# Shaping an antibody against a LexA DNA-binding domain

A phenylalanine, the first of two sitting side by side in a helix, is the landmark of the site examined here. It belongs to the target, a LexA repressor DNA-binding domain-containing protein from Gilliamella. Every structure and outcome below comes from a computer prediction, and none has been measured in the laboratory.

The target sequence is: MTELTKKQKNVLDAIKEFIKTNGYPPTRSEMASFFNYKSTNAIECFFKSLQKKGHIKIIKGIARGIILVDREV

The starting antibody Fv is: VH: EVQLVESGGNLVQPGGSLRLSCEVSGFNMDVNFLSWVRQAPGQGLEWLSIIRPMDVTFYAESVKDRFTISRPDSKNTLYLQMNSLRAEDTGTYFCARARLTPHSPLDVWGQGTTVTVSS VL: DIQMTQSPSSLSASVGDRVTITCQASQDISKKLNWYQQKPGKAPKLLIYGASKLHTGVSSKFSGSGSGTHFTLTISSLQPEDIATYYCQQNKSNVYSFGGGTKVEIK

The two are predicted to dock like this:
């Protein structure tokens, strides 16, 4: 399994914390705002990397379409 | 259990420096917002600083250039470095957490640590 | 910076009274307004967030309303345990600010 960068780990942990607190996954807009990005492009890249490394699944066409993968589900 | 515990408050002379610590537990502080808030004796609350994800920092104008908020990697500790201290910096200093939510209220507070700046 | 003006600065009321505290923002902050209670010698405690949302474990005698620049906190029936100073706080911008506080006492 490929190791996450510090930034990738923080994005994954932020997704987990958001779900724990709210009961549903964050949108890309919410994540961009929390990380002080001007657009969702960086967040989209993080999501794709996290999916490629097996940490999340992205459900296309759904704004909150993120499922955590691994032993934590 | 989420906990914040401040320490490092002391008596210092004007012009001196002091570093406050806030030990955090129960959450990943790197992906949460953390603030310092102070209260002079008999006065209201004054927000001082916030550190956000990606270690983006913001400061109240009153402490900009004198105070530095930080949270170094591999520690569960938030710091406030205070330089060029003045008598008006006397007060109780709280650390507080804003959750990673759309509204981000300060939902958990420490008990505070007291700083006295006098000659 | 967004300035928060709180009124009154202090008030006295009788047990059972309905108490209203107001907070005015120097610019539109939408609903990015929180209310805190602080008892003497204690840390502040979150009551209301997002102008009107009750924080978990807080009594429903507290309620908040408002949007834009004018906000209120209401205590429906004042009791001795509600003696405290109440603060509003905006989080619309990355630079937060508190109102000056309202000290609430029992006559």
């Amino acid at each position: 399994m490929t190791e996450l960068t510090k930034k990738q780990k923080n994005v994954l942990d932020a997704i987990k914390e958001f779900i724990k607190t709210n009961g549903y996954p964050p949108t890309r807009s919410e994540m961009a705002s929390f990380f002080n990005y001007k657009s969702t492009n960086a967040i989209e890249c993080f999501f794709k990397s996290l999916q490629k490394k097996g940490h999340i699944k992205i459900i296309k066409g759904i704004a909150r379409g993120i499922i955590l993968v691994d032993r934590e589900v | 259990e989420v906990q914040l515990v401040e320490s490092g408050g002391n008596l210092v002379q004007p012009g001196g420096s002091l570093r406050l610590s806030c030990e955090v537990s129960g959450f990943n502080m790197d992906v949460n917002f953390l603030s310092w808030v102070r209260q002079a004796p008999g006065q209201g609350l004054e927000w001082l600083s916030i550190i956000r994800p990606m270690d983006v920092t913001f400061y109240a104008e009153s402490v900009k250039d004198r105070f530095t908020i930080s949270r170094p990697d591999s520690k569960n500790t938030l710091y406030l470095q205070m330089n060029s201290l003045r008598a008006e910096d006397t007060g109780t200093y709280f650390c507080a957490r804003a959750r990673l939510t759309p509204h981000s209220p300060l939902d958990v507070w420490g008990q505070g640590t007291t700083v006295t700046v006098s000659s | 910076d967004i300035q928060m003006t709180q009124s009154p600065s202090s008030l006295s009321a009788s047990v059972g009274d309905r108490v209203t505290i107001t907070c005015q923002a120097s610019q539109d902050i939408s609903k990015k307004l929180n209310w805190y209670q602080q008892k003497p010698g204690k840390a502040p405690k979150l009551l209301i967030y997002g102008a009107s949302k009750l924080h978990t474990g807080v009594s429903s005698k507290f309620s908040g309303s408002g949007s834009g620049t004018h906000f209120t906190l209401t205590i429906s029936s004042l009791q001795p345990e509600d003696i405290a100073t109440y603060y509003c706080q905006q989080n619309k911008s990355n630079v937060y600010s508190f109102g000056g506080g309202t000290k609430v006492e029992i006559k």

That phenylalanine is target F34. Antibody residues are marked HC for heavy chain or LC for light chain and are numbered sequentially along each chain. Each design is made from, and compared with, the best one so far, called the parent.

## The heavy-chain loops

The first design combines HC N32T and F33N in CDR-H1, HC P53N in CDR-H2 and HC T101V in CDR-H3. The starting antibody has no reliable placement on the target, so the old residues have no contacts to assign. The design ranks lower and is dropped. Its placement is also uncertain, leaving no structural explanation.

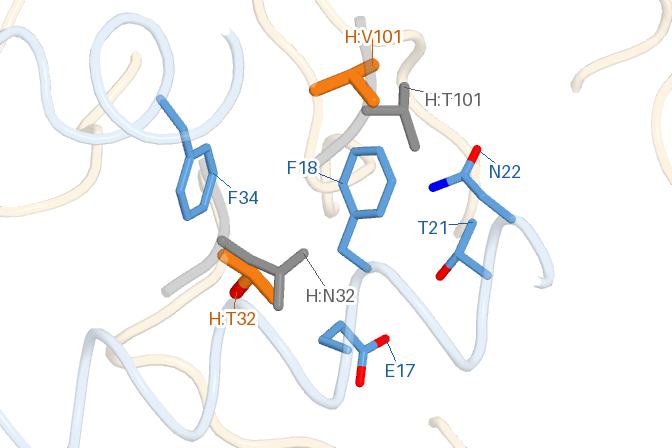
HC T101V and N32T are shown with target E17, F18, T21, N22 and F34, with old side chains in gray, new ones in orange and target residues in blue. Dashes in these pictures mark polar contacts in a single prediction; some don't hold up in repeat predictions, and the text doesn't count them.

HC V56P changes one CDR-H2 residue of the same unplaced parent. The predicted effect is positive, and this design becomes the parent. The antibody now settles into a defined pose, although the proline itself makes no lasting contact with the target. Since proline restricts the backbone, it may help indirectly by favoring a loop shape that fits the site.

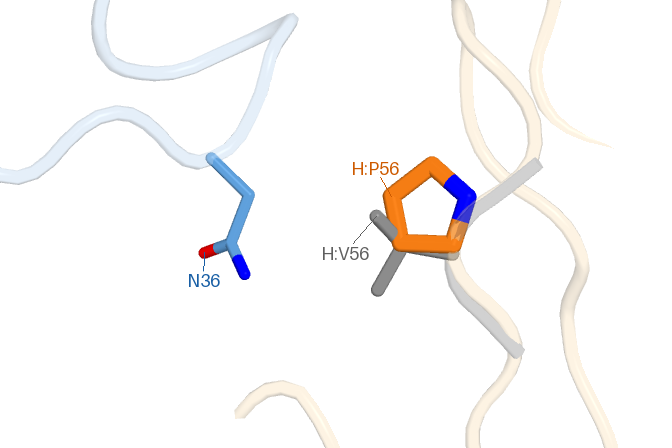
HC V56P is shown with target N36.

## The nonpolar surface around target F34 and F35

Next come HC V31M, M54K, L100R and P102S. In the parent, HC V31 rests against target D13, A14 and E17, and HC M54 lies among target K7, N10, V11, F35 and F46. HC L100 nestles against target A14, E17, F18 and F34 while its backbone hydrogen-bonds to target N22. HC P102 grazes target F18, N22, Y24, E30 and F34.

The design ranks far lower and has no dependable pose. Putting long, positively charged side chains into largely nonpolar surroundings is a plausible cause, but the mutations cannot be judged separately.

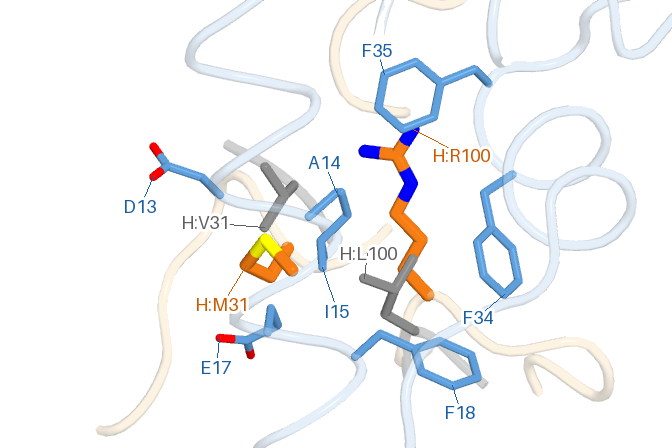
HC L100R and V31M are overlaid on the parent's pose beside target D13, A14, E17, F18 and F34.

HC M54D alone replaces the methionine that reaches target V11, F35 and F46 with a short acid. The predicted effect is strongly negative, and the antibody can no longer be placed with confidence. In this parent, the loop probably depends on methionine's nonpolar contacts, which aspartate cannot reproduce.

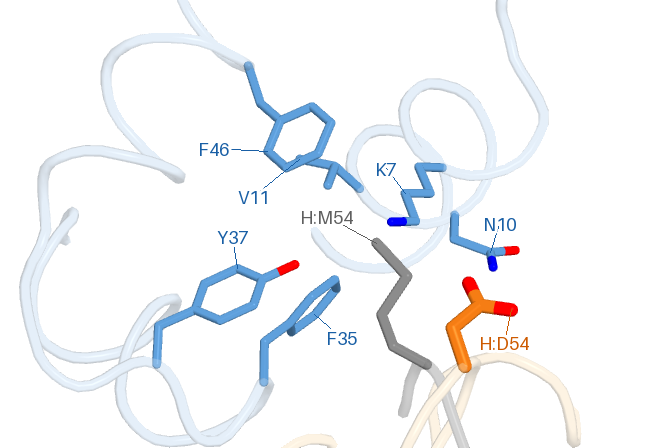
HC M54D is overlaid on the parent's pose among target K7, N10, V11, F35 and F46.

Another design joins HC N28H, V31Y and F33W in CDR-H1 with HC R99L in CDR-H3. HC N28 brushes target D13 and E17, where HC V31 sits more snugly. HC F33 leans on target F34, and HC R99 on target T21. This combination ranks far below the parent, with no clear pose. Tyrosine and tryptophan may be too bulky for positions already against the target, though neither is tested alone.

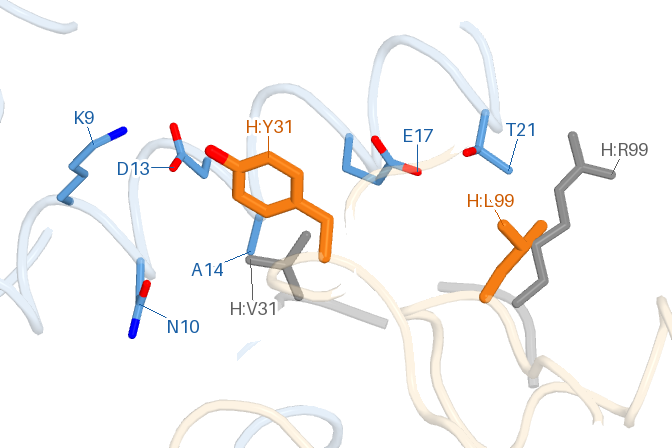
HC V31Y and R99L are overlaid on the parent's pose near target D13, A14, E17 and T21.

## CDR-H2 and the stretch from target S33 to N36

HC R52Y, P53Y, R99W and S104L alter CDR-H2 and CDR-H3 together. HC R52 hydrogen-bonds to the backbone of target S33 and F34, and HC P53 lies against target F35. HC R99 meets target T21, while HC S104 just reaches target F34. The predicted effect is large and negative, leaving the placement uncertain. Lost arginine hydrogen bonds and crowding by the new rings could both contribute.

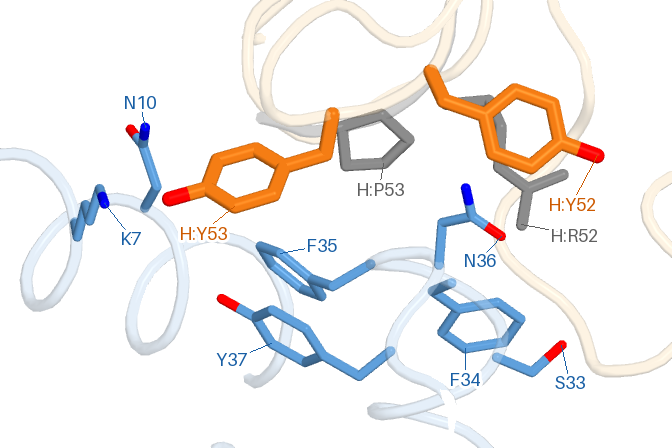
HC R52Y and P53Y are shown with target S33, F34, F35 and N36.

HC R52P changes only the arginine that bonds to the backbone of target S33 and F34. The design ranks much lower, and no trustworthy pose emerges. Proline cannot donate a hydrogen bond and may also distort the start of the loop. The position seems to suit a long, flexible donor that can reach the target's backbone carbonyls.

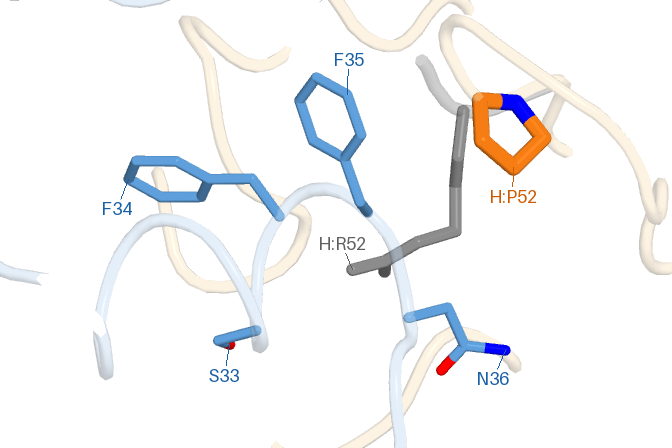
HC R52P is overlaid on the parent's pose beside target S33, F34, F35 and N36.

HC N28K, F33V and P102V are combined with LC N94H in CDR-L3. HC N28 lightly touches target D13 and E17, HC F33 rests on target F34, and HC P102 skims the patch around target F18 and Y24. LC N94 hydrogen-bonds to target N36. The ranking falls sharply, and the pose becomes unreliable. Losing the light-chain hydrogen bond or loosening CDR-H3 might be responsible, but this design cannot single out a cause.

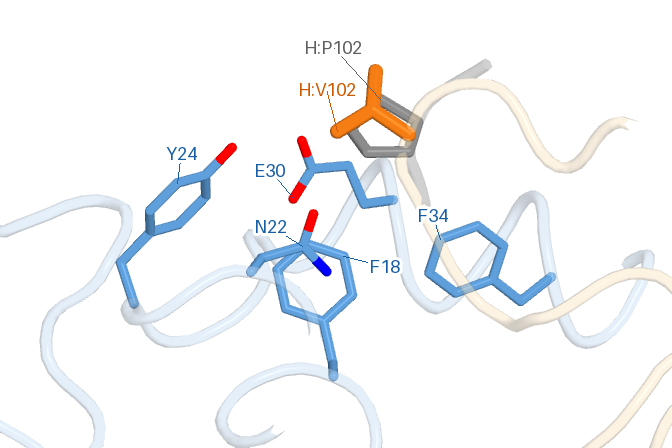
HC P102V is shown with target F18, N22, Y24, E30 and F34.

HC M54F puts an aromatic ring where methionine fits among target K7, N10, V11, F35 and F46. It ranks far lower, without a convincing placement. Being hydrophobic is apparently not enough here, perhaps because a rigid ring cannot follow the contours that a flexible methionine can.

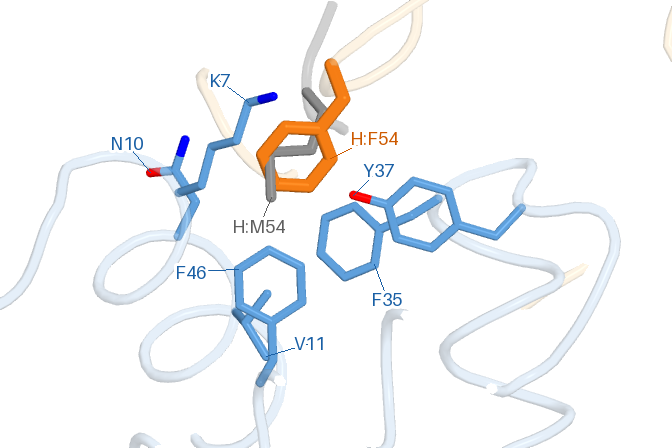
HC M54F is shown among target K7, N10, V11, F35 and F46.

HC F33L, R52K, P53L and M54D come together, still on the parent carrying only HC V56P. The old HC F33 contacts target F34, and HC R52 bonds to the backbone of target S33 and F34. HC P53 and M54 both meet target F35, with the methionine extending to target V11 and F46. The design ranks far higher and becomes the parent, carrying all four mutations forward.

HC L33 now only grazes target F34, but HC K52 lies against that residue and keeps a hydrogen bond to the backbone of target S33. HC L53 covers target F34 and F35 and forms a backbone-to-backbone hydrogen bond with target F34. HC D54 makes a salt bridge with target K7, hydrogen-bonds to target N10 and touches target F35. Elsewhere, HC P56 and F58 close onto target N36, and HC P102 onto target E30.

Leucine has the backbone NH that proline lacks, which may allow the new main-chain bond. Its side chain may also supply enough nonpolar contact to free HC position 54 for a polar role. No single mutation can take the credit, but context clearly matters: HC M54D is strongly negative alone and yet belongs to a strongly positive combination.

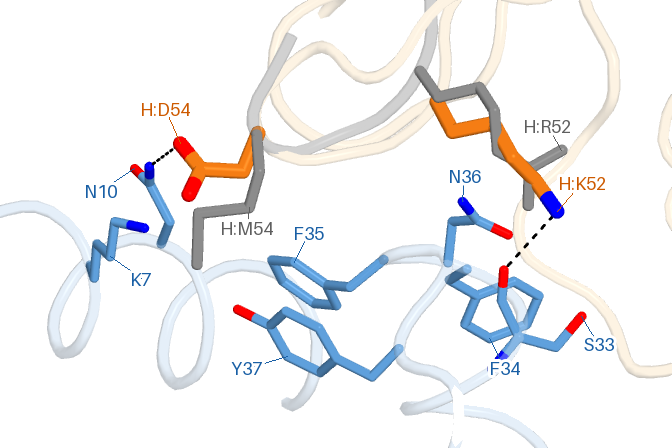
HC M54D and R52K are shown with target K7, N10, S33, F34 and F35.

## Loop positions beside the interface

HC D55G removes a CDR-H2 side chain that has no persistent contact with the target. The predicted effect is negative, so the aspartate stays. Glycine makes no stable contact either, and contacts therefore do not explain the result. Added flexibility might unsettle the neighboring HC L53 and D54.

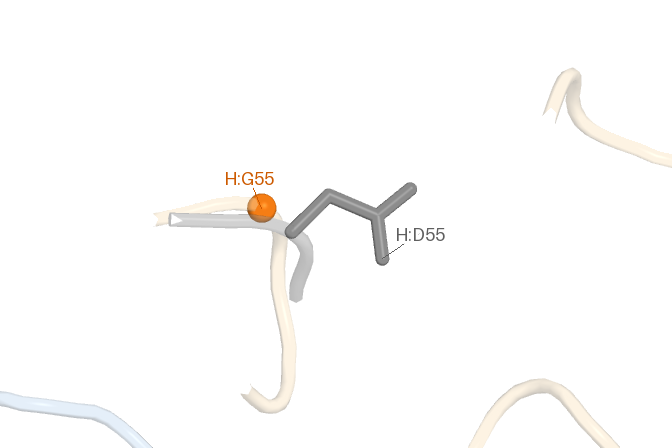
HC D55G is shown with no target residue close enough to draw.

LC K31N changes a CDR-L1 lysine that does not consistently meet the target. The ranking is essentially unchanged, and the parent is retained. The asparagine likewise finds no steady partner, suggesting that this position matters little to the interface.

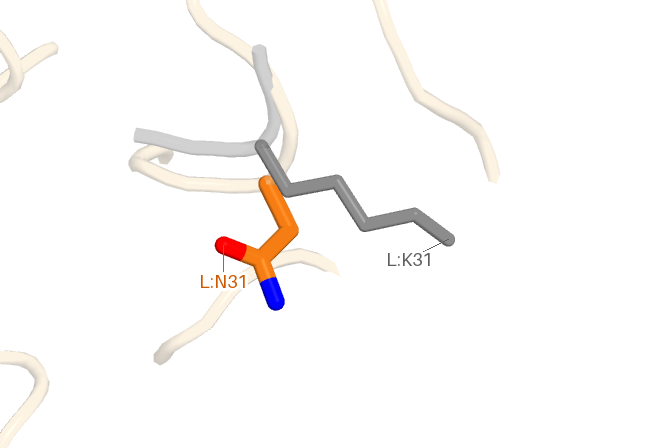
LC K31N is shown with no target residue in drawing range.

## CDR-H2 and CDR-H3 around target F34

HC L53F enlarges the leucine that covers target F34 and F35 and bonds to the backbone of the former. The predicted effect is strongly negative. The new ring touches target A14, F34 and F35, and HC D54 gains packing against target K7, but the main-chain hydrogen bond disappears. The larger side chain probably pushes the backbone out of alignment, a cost that the extra contact does not repay.

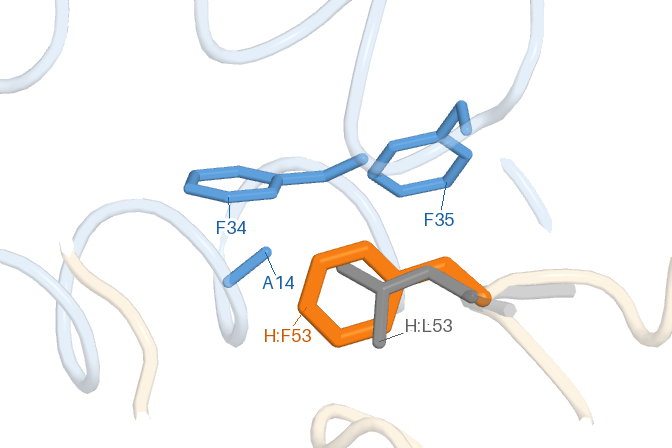
HC L53F is shown with target A14, F34 and F35.

HC R99P replaces the CDR-H3 arginine that rests on target T21. This design ranks higher and takes over as parent. The proline only brushes target F34, while HC P102 now sits firmly against target Y24. A likely explanation is that proline steadies the loop in a shape that presents its other residues well.

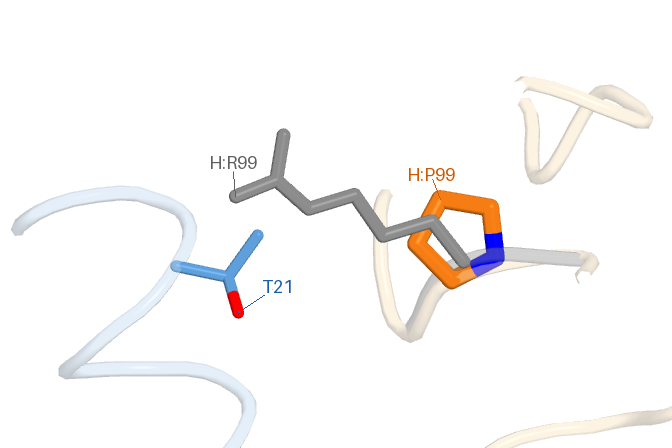
HC R99P is shown with target T21.

HC V31H, K52F, P56H and L100R span all three heavy-chain loops. HC V31 contacts target D13 and E17, HC K52 engages target S33 and F34, and HC P56 rests on target N36. HC L100 sits among target A14, E17, F18 and F34. The design ranks far lower and loses a well-defined pose. Phenylalanine cannot supply lysine's hydrogen bond, and arginine probably suits the leucine's surroundings poorly, although the individual effects remain unknown.

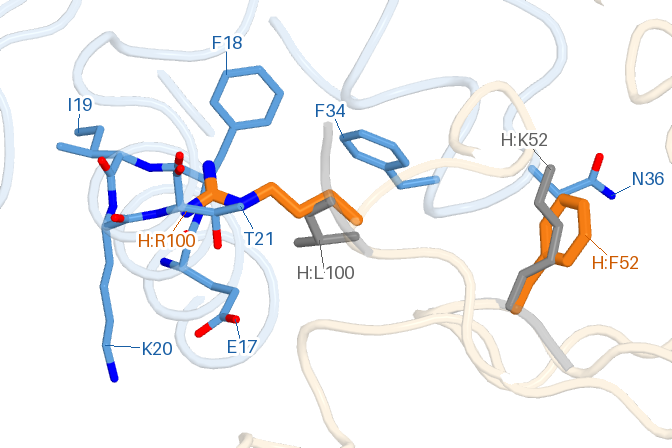
HC L100R and K52F are overlaid on the parent's pose near target E17, F18, T21, F34 and N36.

HC S104G removes a small CDR-H3 side chain that makes only glancing contact with target F34. The predicted effect is strongly negative, and the serine is kept. Glycine has no lasting contact, and the antibody shifts on the target. HC N28 gains hydrogen bonds to target N10 and D13, but HC V31 loses its packing on target E17, and HC N32 its hydrogen bond to that residue. The backbone bond between HC L53 and target F34 also breaks. The serine may therefore maintain a loop shape on which the wider interface depends.

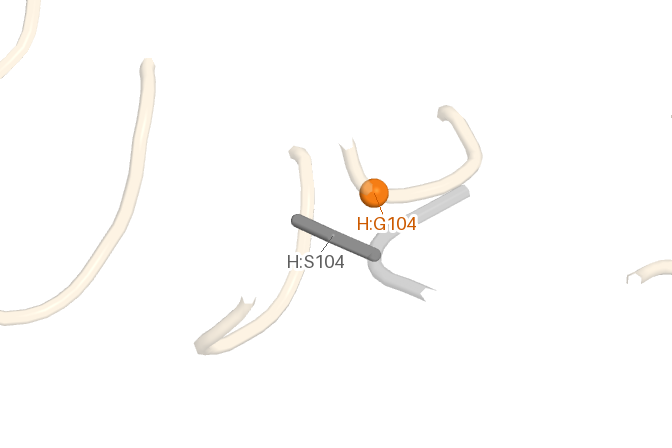
HC S104G is shown with the parent overlaid on the variant's pose and no target residue near enough to draw.

## The interface as a whole

The best design carries HC F33L, R52K, P53L, M54D, V56P and R99P. It ranks far higher than the starting antibody, and its interface is predicted with confidence.

Its sequence is: VH: EVQLVESGGNLVQPGGSLRLSCEVSGFNMDVNLLSWVRQAPGQGLEWLSIIKLDDPTFYAESVKDRFTISRPDSKNTLYLQMNSLRAEDTGTYFCARAPLTPHSPLDVWGQGTTVTVSS VL: DIQMTQSPSSLSASVGDRVTITCQASQDISKKLNWYQQKPGKAPKLLIYGASKLHTGVSSKFSGSGSGTHFTLTISSLQPEDIATYYCQQNKSNVYSFGGGTKVEIK

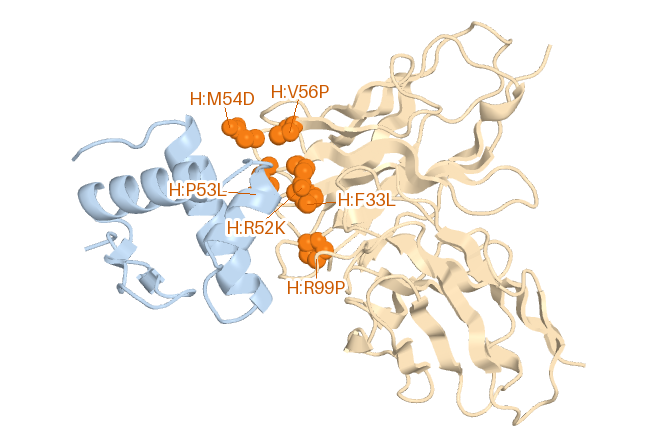
The whole complex is shown with the target in pale blue, the antibody in pale orange and side chains that differ from the start as orange spheres.

The predictions favor a binder that surrounds target F34 and F35 with aliphatic side chains and hydrogen-bonds to the adjoining backbone. In CDR-H2, this means a flexible donor such as HC K52 for target S33, a leucine at HC 53 whose backbone pairs with target F34, and HC D54 for target K7 and N10. These are favored as a set, introduced alongside HC L33. In CDR-H3, HC L100 supplies nonpolar contact with target A14, F18 and F34, HC T101 meets target N22, and HC P102 covers target F18, Y24 and E30.

Around this center, HC V31 lies against target D13 and E17, HC N32 hydrogen-bonds to target E17, and framework HC D73 forms a salt bridge with target K6. Target N36 is met by HC P56 and F58 and by a hydrogen bond from LC N94. Prolines at HC 56 and 99 are favored, probably for the loop shapes they support.

The predictions disfavor phenylalanine at HC 53 or 54, proline at HC 52, aspartate at HC 54 without its accompanying mutations, and glycine at HC 55 or 104, even though the residues it replaces have little or no target contact. Arginine at HC 100 and larger residues at HC 31 also look unpromising, though that evidence comes only from combined mutations.